# Mutating a minibinder against ribonuclease VapC

The target was ribonuclease VapC from *Ancylobacter*, a member of a family best known as bacterial toxins. The site was a largely helical surface, with nonpolar side chains lying beside an acidic patch.

Target sequence: MRLYWDTNTFIRMVETGDIVGQQLGRLLTRALDGRASIVTSELTLAELLVEPLRRQDDELLDAYRDLFTAASRIDIAVVDRPVPLATAQIRADHAPTKLPDAIHVATAELAACTHFVSADRRLPPRPLLRRVSLDVESLTILAEDEY

Starting 94-residue minibinder: HEEDEEEEEELEELIEKLEEFFEEYGLSEKHLDNAEFYLRVLVRFLANGEEHEEFFNIMWRIFRYQMKKKLDSETYEKLIELMESKIEEFKRRR

A model of the two together, with the target as the first chain:
Amino acid sequence: MRLYWDTNTFIRMVETGDIVGQQLGRLLTRALDGRASIVTSELTLAELLVEPLRRQDDELLDAYRDLFTAASRIDIAVVDRPVPLATAQIRADHAPTKLPDAIHVATAELAACTHFVSADRRLPPRPLLRRVSLDVESLTILAEDEY
Amino acid sequence: HEEDEEEEEELEELIEKLEEFFEEYGLSEKHLDNAEFYLRVLVRFLANGEEHEEFFNIMWRIFRYQMKKKLDSETYEKLIELMESKIEEFKRRR
């Protein structure tokens, strides 16, 4: 199972401290155990750091920078040539899709992700990429591993 | 299997100390739930070996950020001191 996390999913895990964020944290620990793969984009880091930089929130900056290292076992995809090509096709097919969203979806597909973990219900539907909502029930199903 | 039972007993002892702390300071049940979640995560990584120490530090930093935003600084520092003491005690037992 390869799970793509968008920017708001990381914000929910790191910044809220609620039950949904805790379930996301549980999914991250499964990636460390090799029971799942978590994928995101270098674009995600660019989006995550804007508000902490603006507010000079050094502790949050440190938390995100630490999280985006090899220690977390998160697969951080570069934004190389195939990504903008796929992004353009997605936006041509689905005109309301904003550029950052299309980059995330393109990245998830190119990385062969099976699930797209996001609160954004407006993302374009993709045949091989199942969107997973940020709620306890949906995330518990993903985290369920009896062995 | 015996390790799982011993780990659970040690974890329950730490959770009891957290509950006592939260009652003493009149803190919300939501904050207790969050602290217990992270304590369970942290203890699990300590029980599973040294190669997870960097990830432990990542999760510990996230927890500290969350609680620092929710608690006054004096209560936050006391909570962190309590948890650090218990984490260190758990490390020494392993």

The binder met this surface mainly through its second and third helices. Each candidate carried mutations in the binder and was compared with the template, the best design up to that point. All structures and binding outcomes described here were predicted, and none was measured.

## Phe55→Val + Ile58→Gln + Tyr65→Phe

In the binder's third helix, Phe55 lay against target Leu28, Thr29, Leu32 and Ser72, and Ile58 against target Asp66, Leu67 and Ala71. Tyr65 rested on the acidic patch, hydrogen-bonding to target Asp57. With these mutations, predicted binding was far worse. Val55 reached only target Leu32, Gln58 traded some packing for a backbone hydrogen bond, and Phe65 lacked the hydroxyl to bond with target Asp57. That missing bond and the polar side chain at 58 may both have contributed.

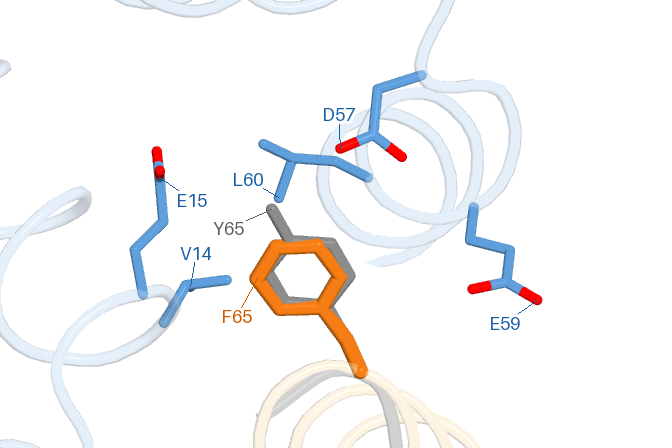
Tyr65→Phe near target Glu15, Asp57, Glu59 and Leu60, with the old side chain gray, the new one orange and target residues blue. The close-ups each come from a single predicted structure, whose polar contacts are dashed; a bond that most other predictions lack is treated as absent in the text.

## His52→Met + Ile58→Trp

Binder His52, in a loop, touched target Leu32, while Ile58 lay against target Leu67 and its neighbors. The variant was expected to bind far less tightly than the template. Met52 kept its contact, and Trp58 extended to target Val14, Leu28 and Ala63, but binder Asn34 lost target Gly17 and Gln22. The bulky indole may have shifted the binder, gaining local contacts at the expense of distant ones.

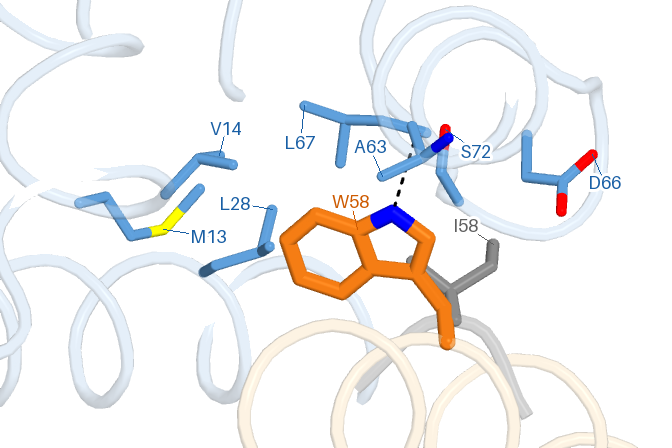
Ile58→Trp among target Val14, Leu28, Ala63, Asp66 and Leu67.

## Asn34→Tyr + Phe37→Glu

In the second helix, Asn34 touched target Gly17 and hydrogen-bonded to target Gln22, while Phe37 covered target Gln22 and Gly25. The prediction was weaker binding than the template's. Tyr34 packed without the hydrogen bond, and Glu37 exchanged aromatic packing for a salt bridge to target Arg26. An exposed ion pair was probably poor compensation for those losses.

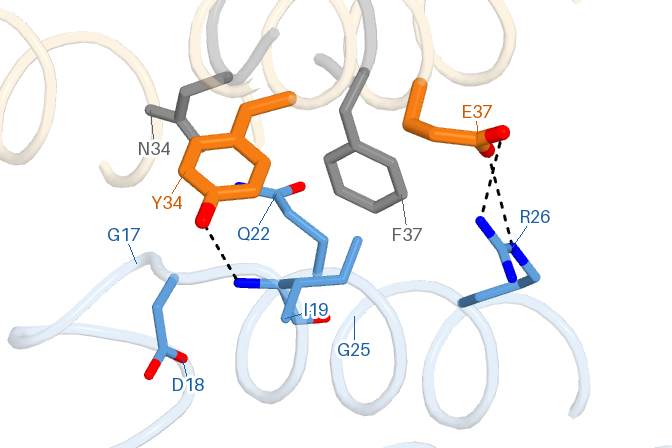
Asn34→Tyr + Phe37→Glu near target Gly17, Gln22, Gly25 and Arg26.

## Asp33→Ser + Phe55→Ala

Binder Asp33 only grazed target Gln22, whereas Phe55 spread across target Leu28, Thr29, Leu32 and Ser72. Following these mutations, the complex showed improved predicted binding, and the candidate became the template. Ser33 hydrogen-bonded to target Gln22, which binder Asn34 ceased to do. Ala55 retained only target Leu32, but binder Ile58 now reached that leucine too, and His52 bonded to target Asp33. Removing the ring may have let the helices settle differently, although the serine could equally have been responsible.

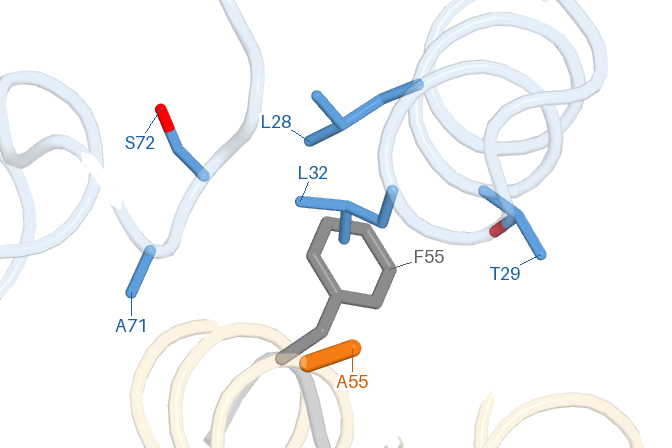
Phe55→Ala near target Leu28, Thr29, Leu32 and Ser72.

## Ser33→Asp + Tyr65→Pro + Lys69→Asn

Binder Ser33 and Tyr65 hydrogen-bonded to target Gln22 and Asp57 respectively, and Lys69 brushed that same aspartate. The modelled binder fared far worse with these mutations. Its Asp33 bonded to target Gln22 through the backbone, and Asn69 bonded to the backbone of target Glu15, but Pro65 retained only target Leu60. Proline probably both stripped away the tyrosine's interactions and strained the helix.

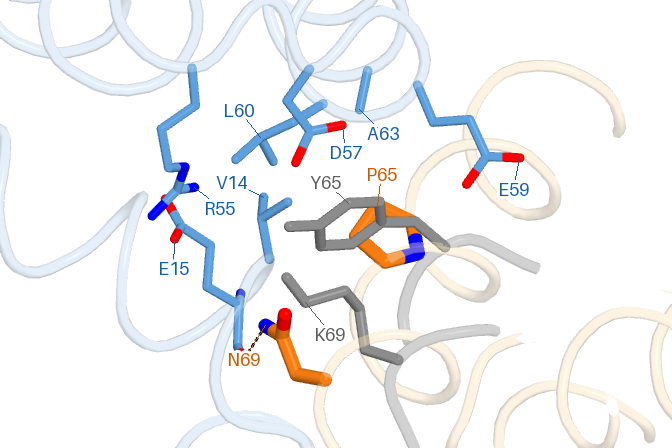
Tyr65→Pro + Lys69→Asn near target Glu15, Asp57, Glu59 and Leu60.

## Tyr38→Pro + Ile62→Phe

Binder Tyr38 made glancing contact with target Met13, and Ile62 sat against target Val14. This variant was predicted to bind far less tightly, and no reliable bound structure emerged. Proline may have disrupted the second helix, or the rigid ring at 62 may have crowded the interface.

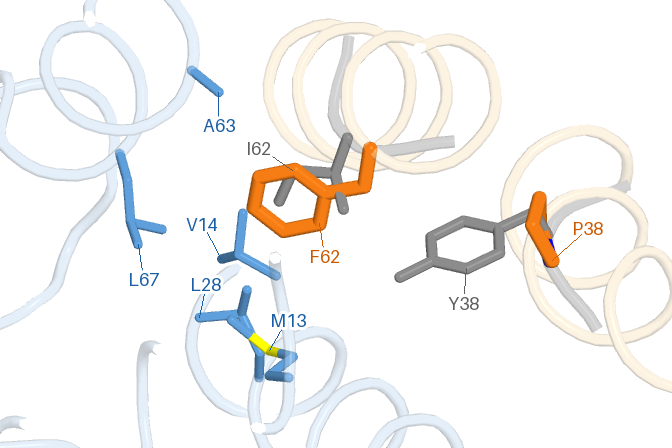
Tyr38→Pro + Ile62→Phe near target Met13, Val14, Leu28 and Leu67.

## Glu54→Asp + Tyr65→Arg + Lys68→Met

Binder Glu54 touched target Ala71, Tyr65 lay on target Glu15, Glu59 and Leu60, and Lys68 formed a salt bridge with target Glu59. The computed outcome was weaker binding. Asp54 kept its contact, but Met68 could not keep the salt bridge. Arg65 paired with target Asp57, yet lost packing and approached target Arg55. Repulsion from that arginine may have offset the attraction of the acidic patch.

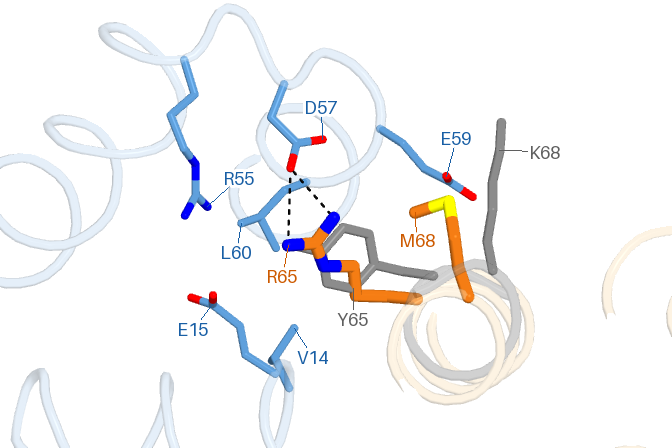
Tyr65→Arg + Lys68→Met near target Arg55, Asp57, Glu59 and Leu60.

## Asn34→Leu + Tyr65→Asp

Binder Asn34 rested on target Gly17, and Tyr65 still occupied the acidic patch. Following these mutations, predicted binding was severely impaired, and the binder's placement was uncertain. Asp65 would have put a negative charge among target Glu15, Asp57 and Glu59, a likely penalty, though the leucine's share was unknown.

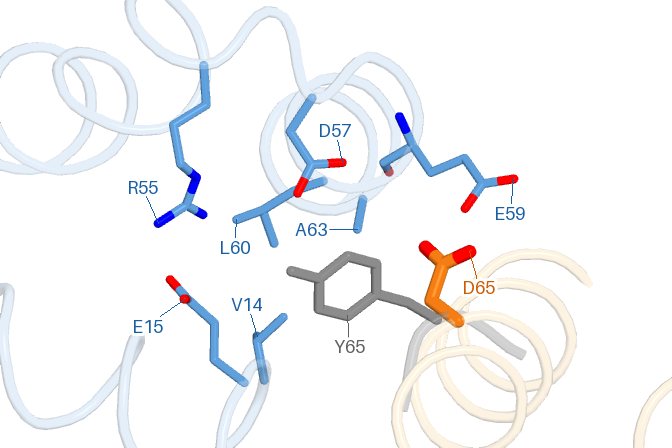
Tyr65→Asp, laid onto the earlier design's pose, near target Glu15, Asp57 and Glu59.

## Asn48→Gln + Ile58→Val + Gln66→Glu

Binder Asn48 scarcely met target Asp33, Ile58 contacted target Leu32, Asp66, Leu67 and Ser72, and Gln66 hydrogen-bonded to the backbone of target Met13 and Val14. The modelled candidate bound far worse, without a dependable arrangement. Glutamate lacks the amide that donates hydrogen bonds to backbone carbonyls, and valine may have underfilled the space at 58.

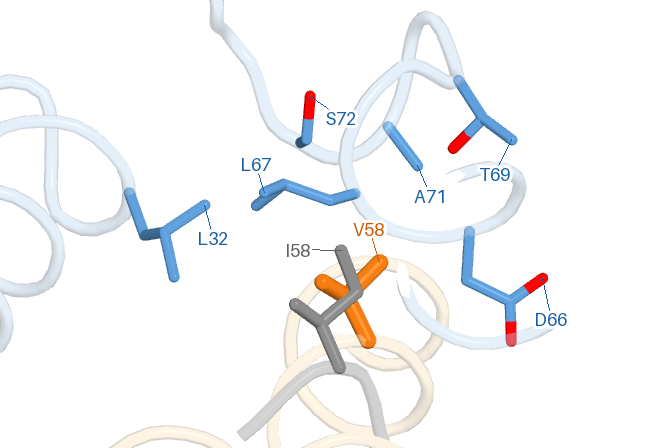
Ile58→Val near target Leu32, Asp66, Leu67 and Ser72.

## Arg61→Phe + Gln66→Phe

Binder Arg61 formed salt bridges with target Asp62 and Asp66, while binder Gln66 held the target backbone. The variant was expected to bind far less tightly, and its position on the target was unresolved. Phenylalanine could supply neither the charge nor the hydrogen bonds, which probably left polar target groups without partners.

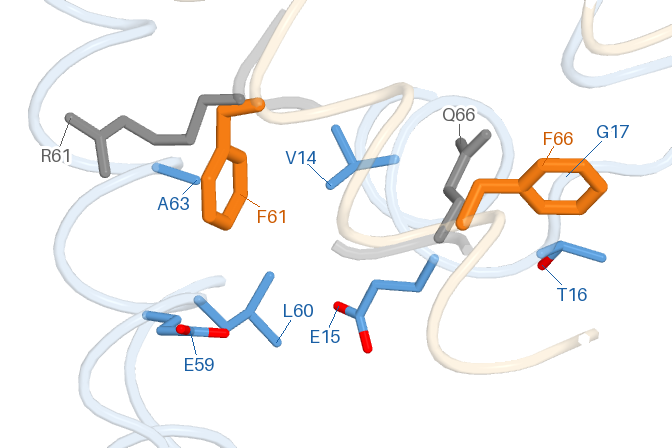
Arg61→Phe + Gln66→Phe near target Val14, Glu15, Glu59 and Ala63.

## Phe37→Thr + Phe45→Gln + Arg61→Phe

Binder Phe37 covered target Gln22, Gly25 and Arg26, Phe45 covered target Thr29, Leu32 and Asp33, and Arg61 paired with the target's aspartates. Much weaker binding was predicted, with no trustworthy model of the complex. Aromatic packing on the second helix and charge pairing on the third were removed together, and either loss might have sufficed.

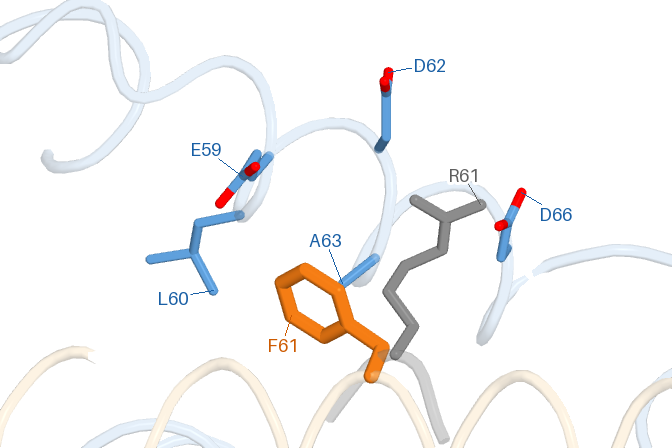
Arg61→Phe near target Asp62, Ala63 and Asp66.

## His52→Met + Met59→Phe + Lys69→Gly

Binder His52 hydrogen-bonded to target Asp33, Met59 packed against target Leu28 and Leu32, and Lys69 lightly touched target Asp57. With these mutations, the complex showed improved predicted binding, and all three entered the template. Phe59 lay across target Gly25, Leu28 and Thr29, while Met52 and Gly69 made little or no steady contact. Binder Asn34 also regained its bond to target Gln22. Glycine leaves a helix surface open to a flat ring, so Phe59 was a plausible source of the gain, although it was not tested alone.

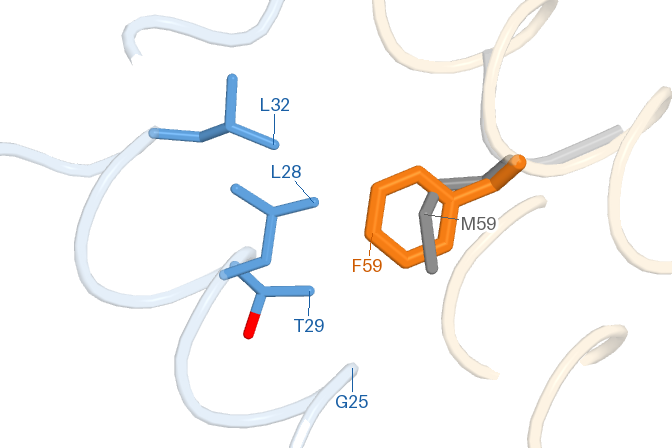
Met59→Phe near target Gly25, Leu28, Thr29 and Leu32.

## Ser33→Asn + Asn48→Ala + Glu81→Lys

Binder Ser33 bonded to target Gln22, whereas Asn48 and Glu81 had no lasting target contact. In the prediction, this candidate bound about as well as the template, which was retained. Asn33 only skimmed target Gln22, and the other new residues stayed clear. The serine's bond seemed dispensable here, perhaps because binder Asn34 also engaged that glutamine.

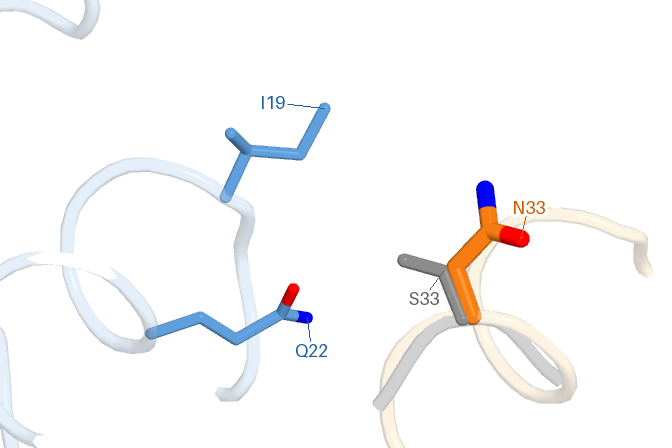
Ser33→Asn near target Ile19 and Gln22.

## Glu24→Lys + Arg61→Lys + Ile62→Met

Binder Glu24 lay outside the interface, Arg61 paired with target Asp62 and Asp66, and Ile62 touched target Val14. The variant was expected to bind about as tightly as the template and was not carried forward. Lys61 preserved the salt bridges, Met62 touched target Met13 as well as Val14, and Lys24 made no steady contact. Positive charge at 61 and a flexible nonpolar chain at 62 apparently sufficed.

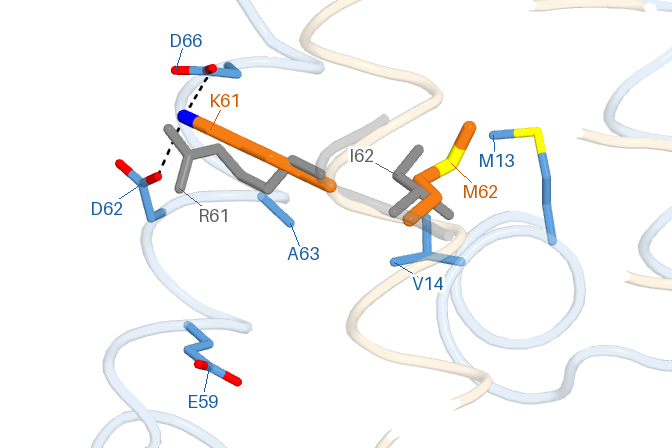
Arg61→Lys + Ile62→Met near target Met13, Val14, Asp62 and Asp66.

## Lys30→Asn + Phe37→Gly + Tyr65→Arg

Binder Lys30 had no persistent target partner, Phe37 spanned target Gln22, Gly25 and Arg26, and Tyr65 packed and hydrogen-bonded in the acidic patch. Computed binding was far weaker, and the binder could not be placed with confidence. Glycine removed the ring at 37 and may have loosened the helix, probably compounding the loss of the tyrosine.

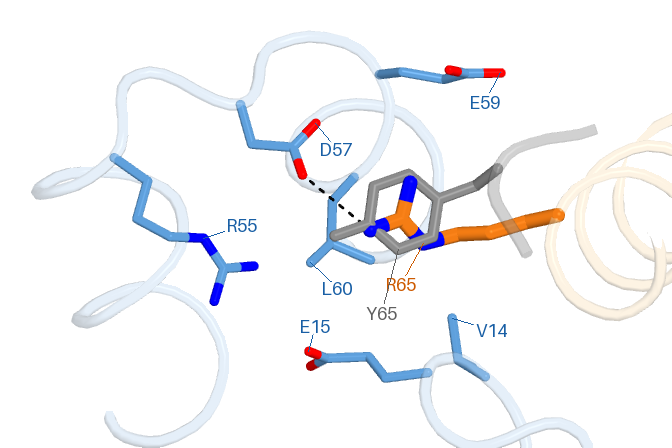
Tyr65→Arg near target Glu15, Arg55, Asp57 and Glu59.

## Ile58→Lys + Ile62→Ala

Binder Ile58 nestled against target Asp66, Leu67, Ala71 and Ser72, and Ile62 against target Val14. Following these mutations, predicted binding was greatly impaired, with no well-defined complex. Lysine would have brought charge to a partly nonpolar surface, while alanine was probably too short to reach target Val14.

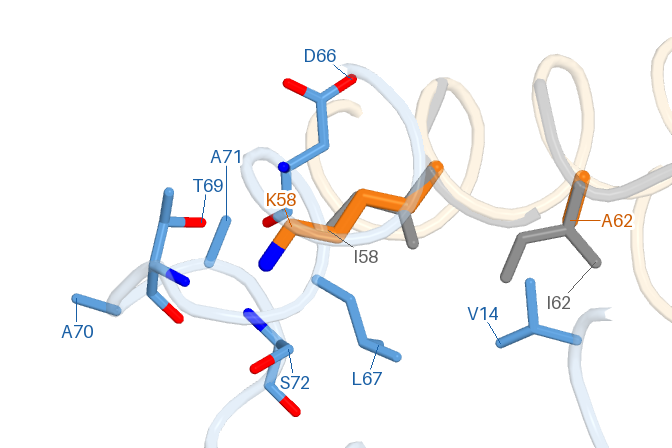
Ile58→Lys + Ile62→Ala, laid onto the earlier design's pose, near target Val14, Asp66, Leu67 and Ala71.

## Asp4→Arg + Glu9→Ala

Binder Asp4 and Glu9, in the first helix, had no steady contact with the target. With these mutations, modelled binding was about the same, and the template stood. Neither replacement engaged the target, suggesting that charge at these positions mattered little.

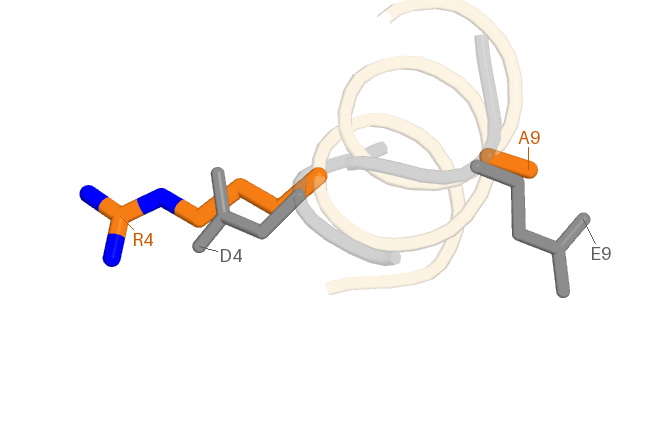
Asp4→Arg + Glu9→Ala, with no target residue close enough to be drawn.

## The resulting design

The best design carried Asp33→Ser + His52→Met + Phe55→Ala + Met59→Phe + Lys69→Gly. It was predicted to bind better than the starting design, with a confidently modelled interface.

Final sequence: HEEDEEEEEELEELIEKLEEFFEEYGLSEKHLSNAEFYLRVLVRFLANGEEMEEAFNIFWRIFRYQMKGKLDSETYEKLIELMESKIEEFKRRR

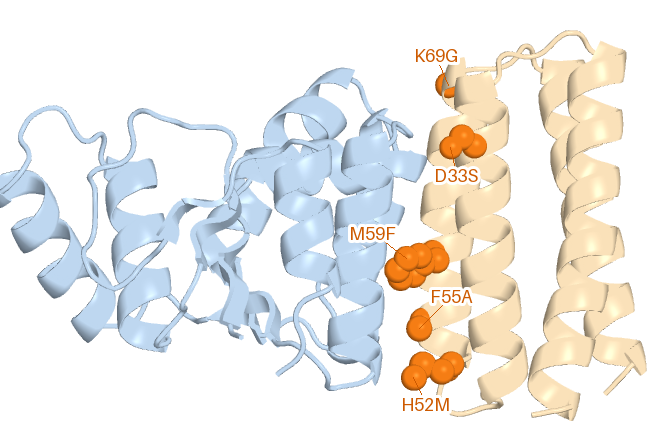
The final complex, with the target pale blue, the binder pale orange and side chains that differ from the start as orange spheres.

## What the predictions favored

Because mutations were made in groups, preferences at single positions remained inferences. On the binder's third helix, the predictions favored medium-sized nonpolar side chains: isoleucine at 58 against target Leu67, and isoleucine or methionine at 62 against target Val14. Around these, they favored arginine or lysine at 61 for target Asp62 and Asp66, glutamine at 66 for the backbone of target Met13 and Val14, and lysine at 68 for target Glu59. Tyrosine at 65 combined packing with a hydrogen bond to target Asp57, and every candidate that replaced it fared worse.

Along the target helix running from Gln22 to Leu32, the favored binder presented phenylalanines at 37, 45 and 59, a small residue at 55, and neutral polar residues at 33 and 34. Binder positions 4, 9, 24, 48 and 81 appeared tolerant of change.

The predictions argued against prolines in the contacting helices, acidic residues at binder positions 65 and 66, loss of the positive charge at 61, removal of the ring at 37, and bulkier, smaller or polar substitutes at 58.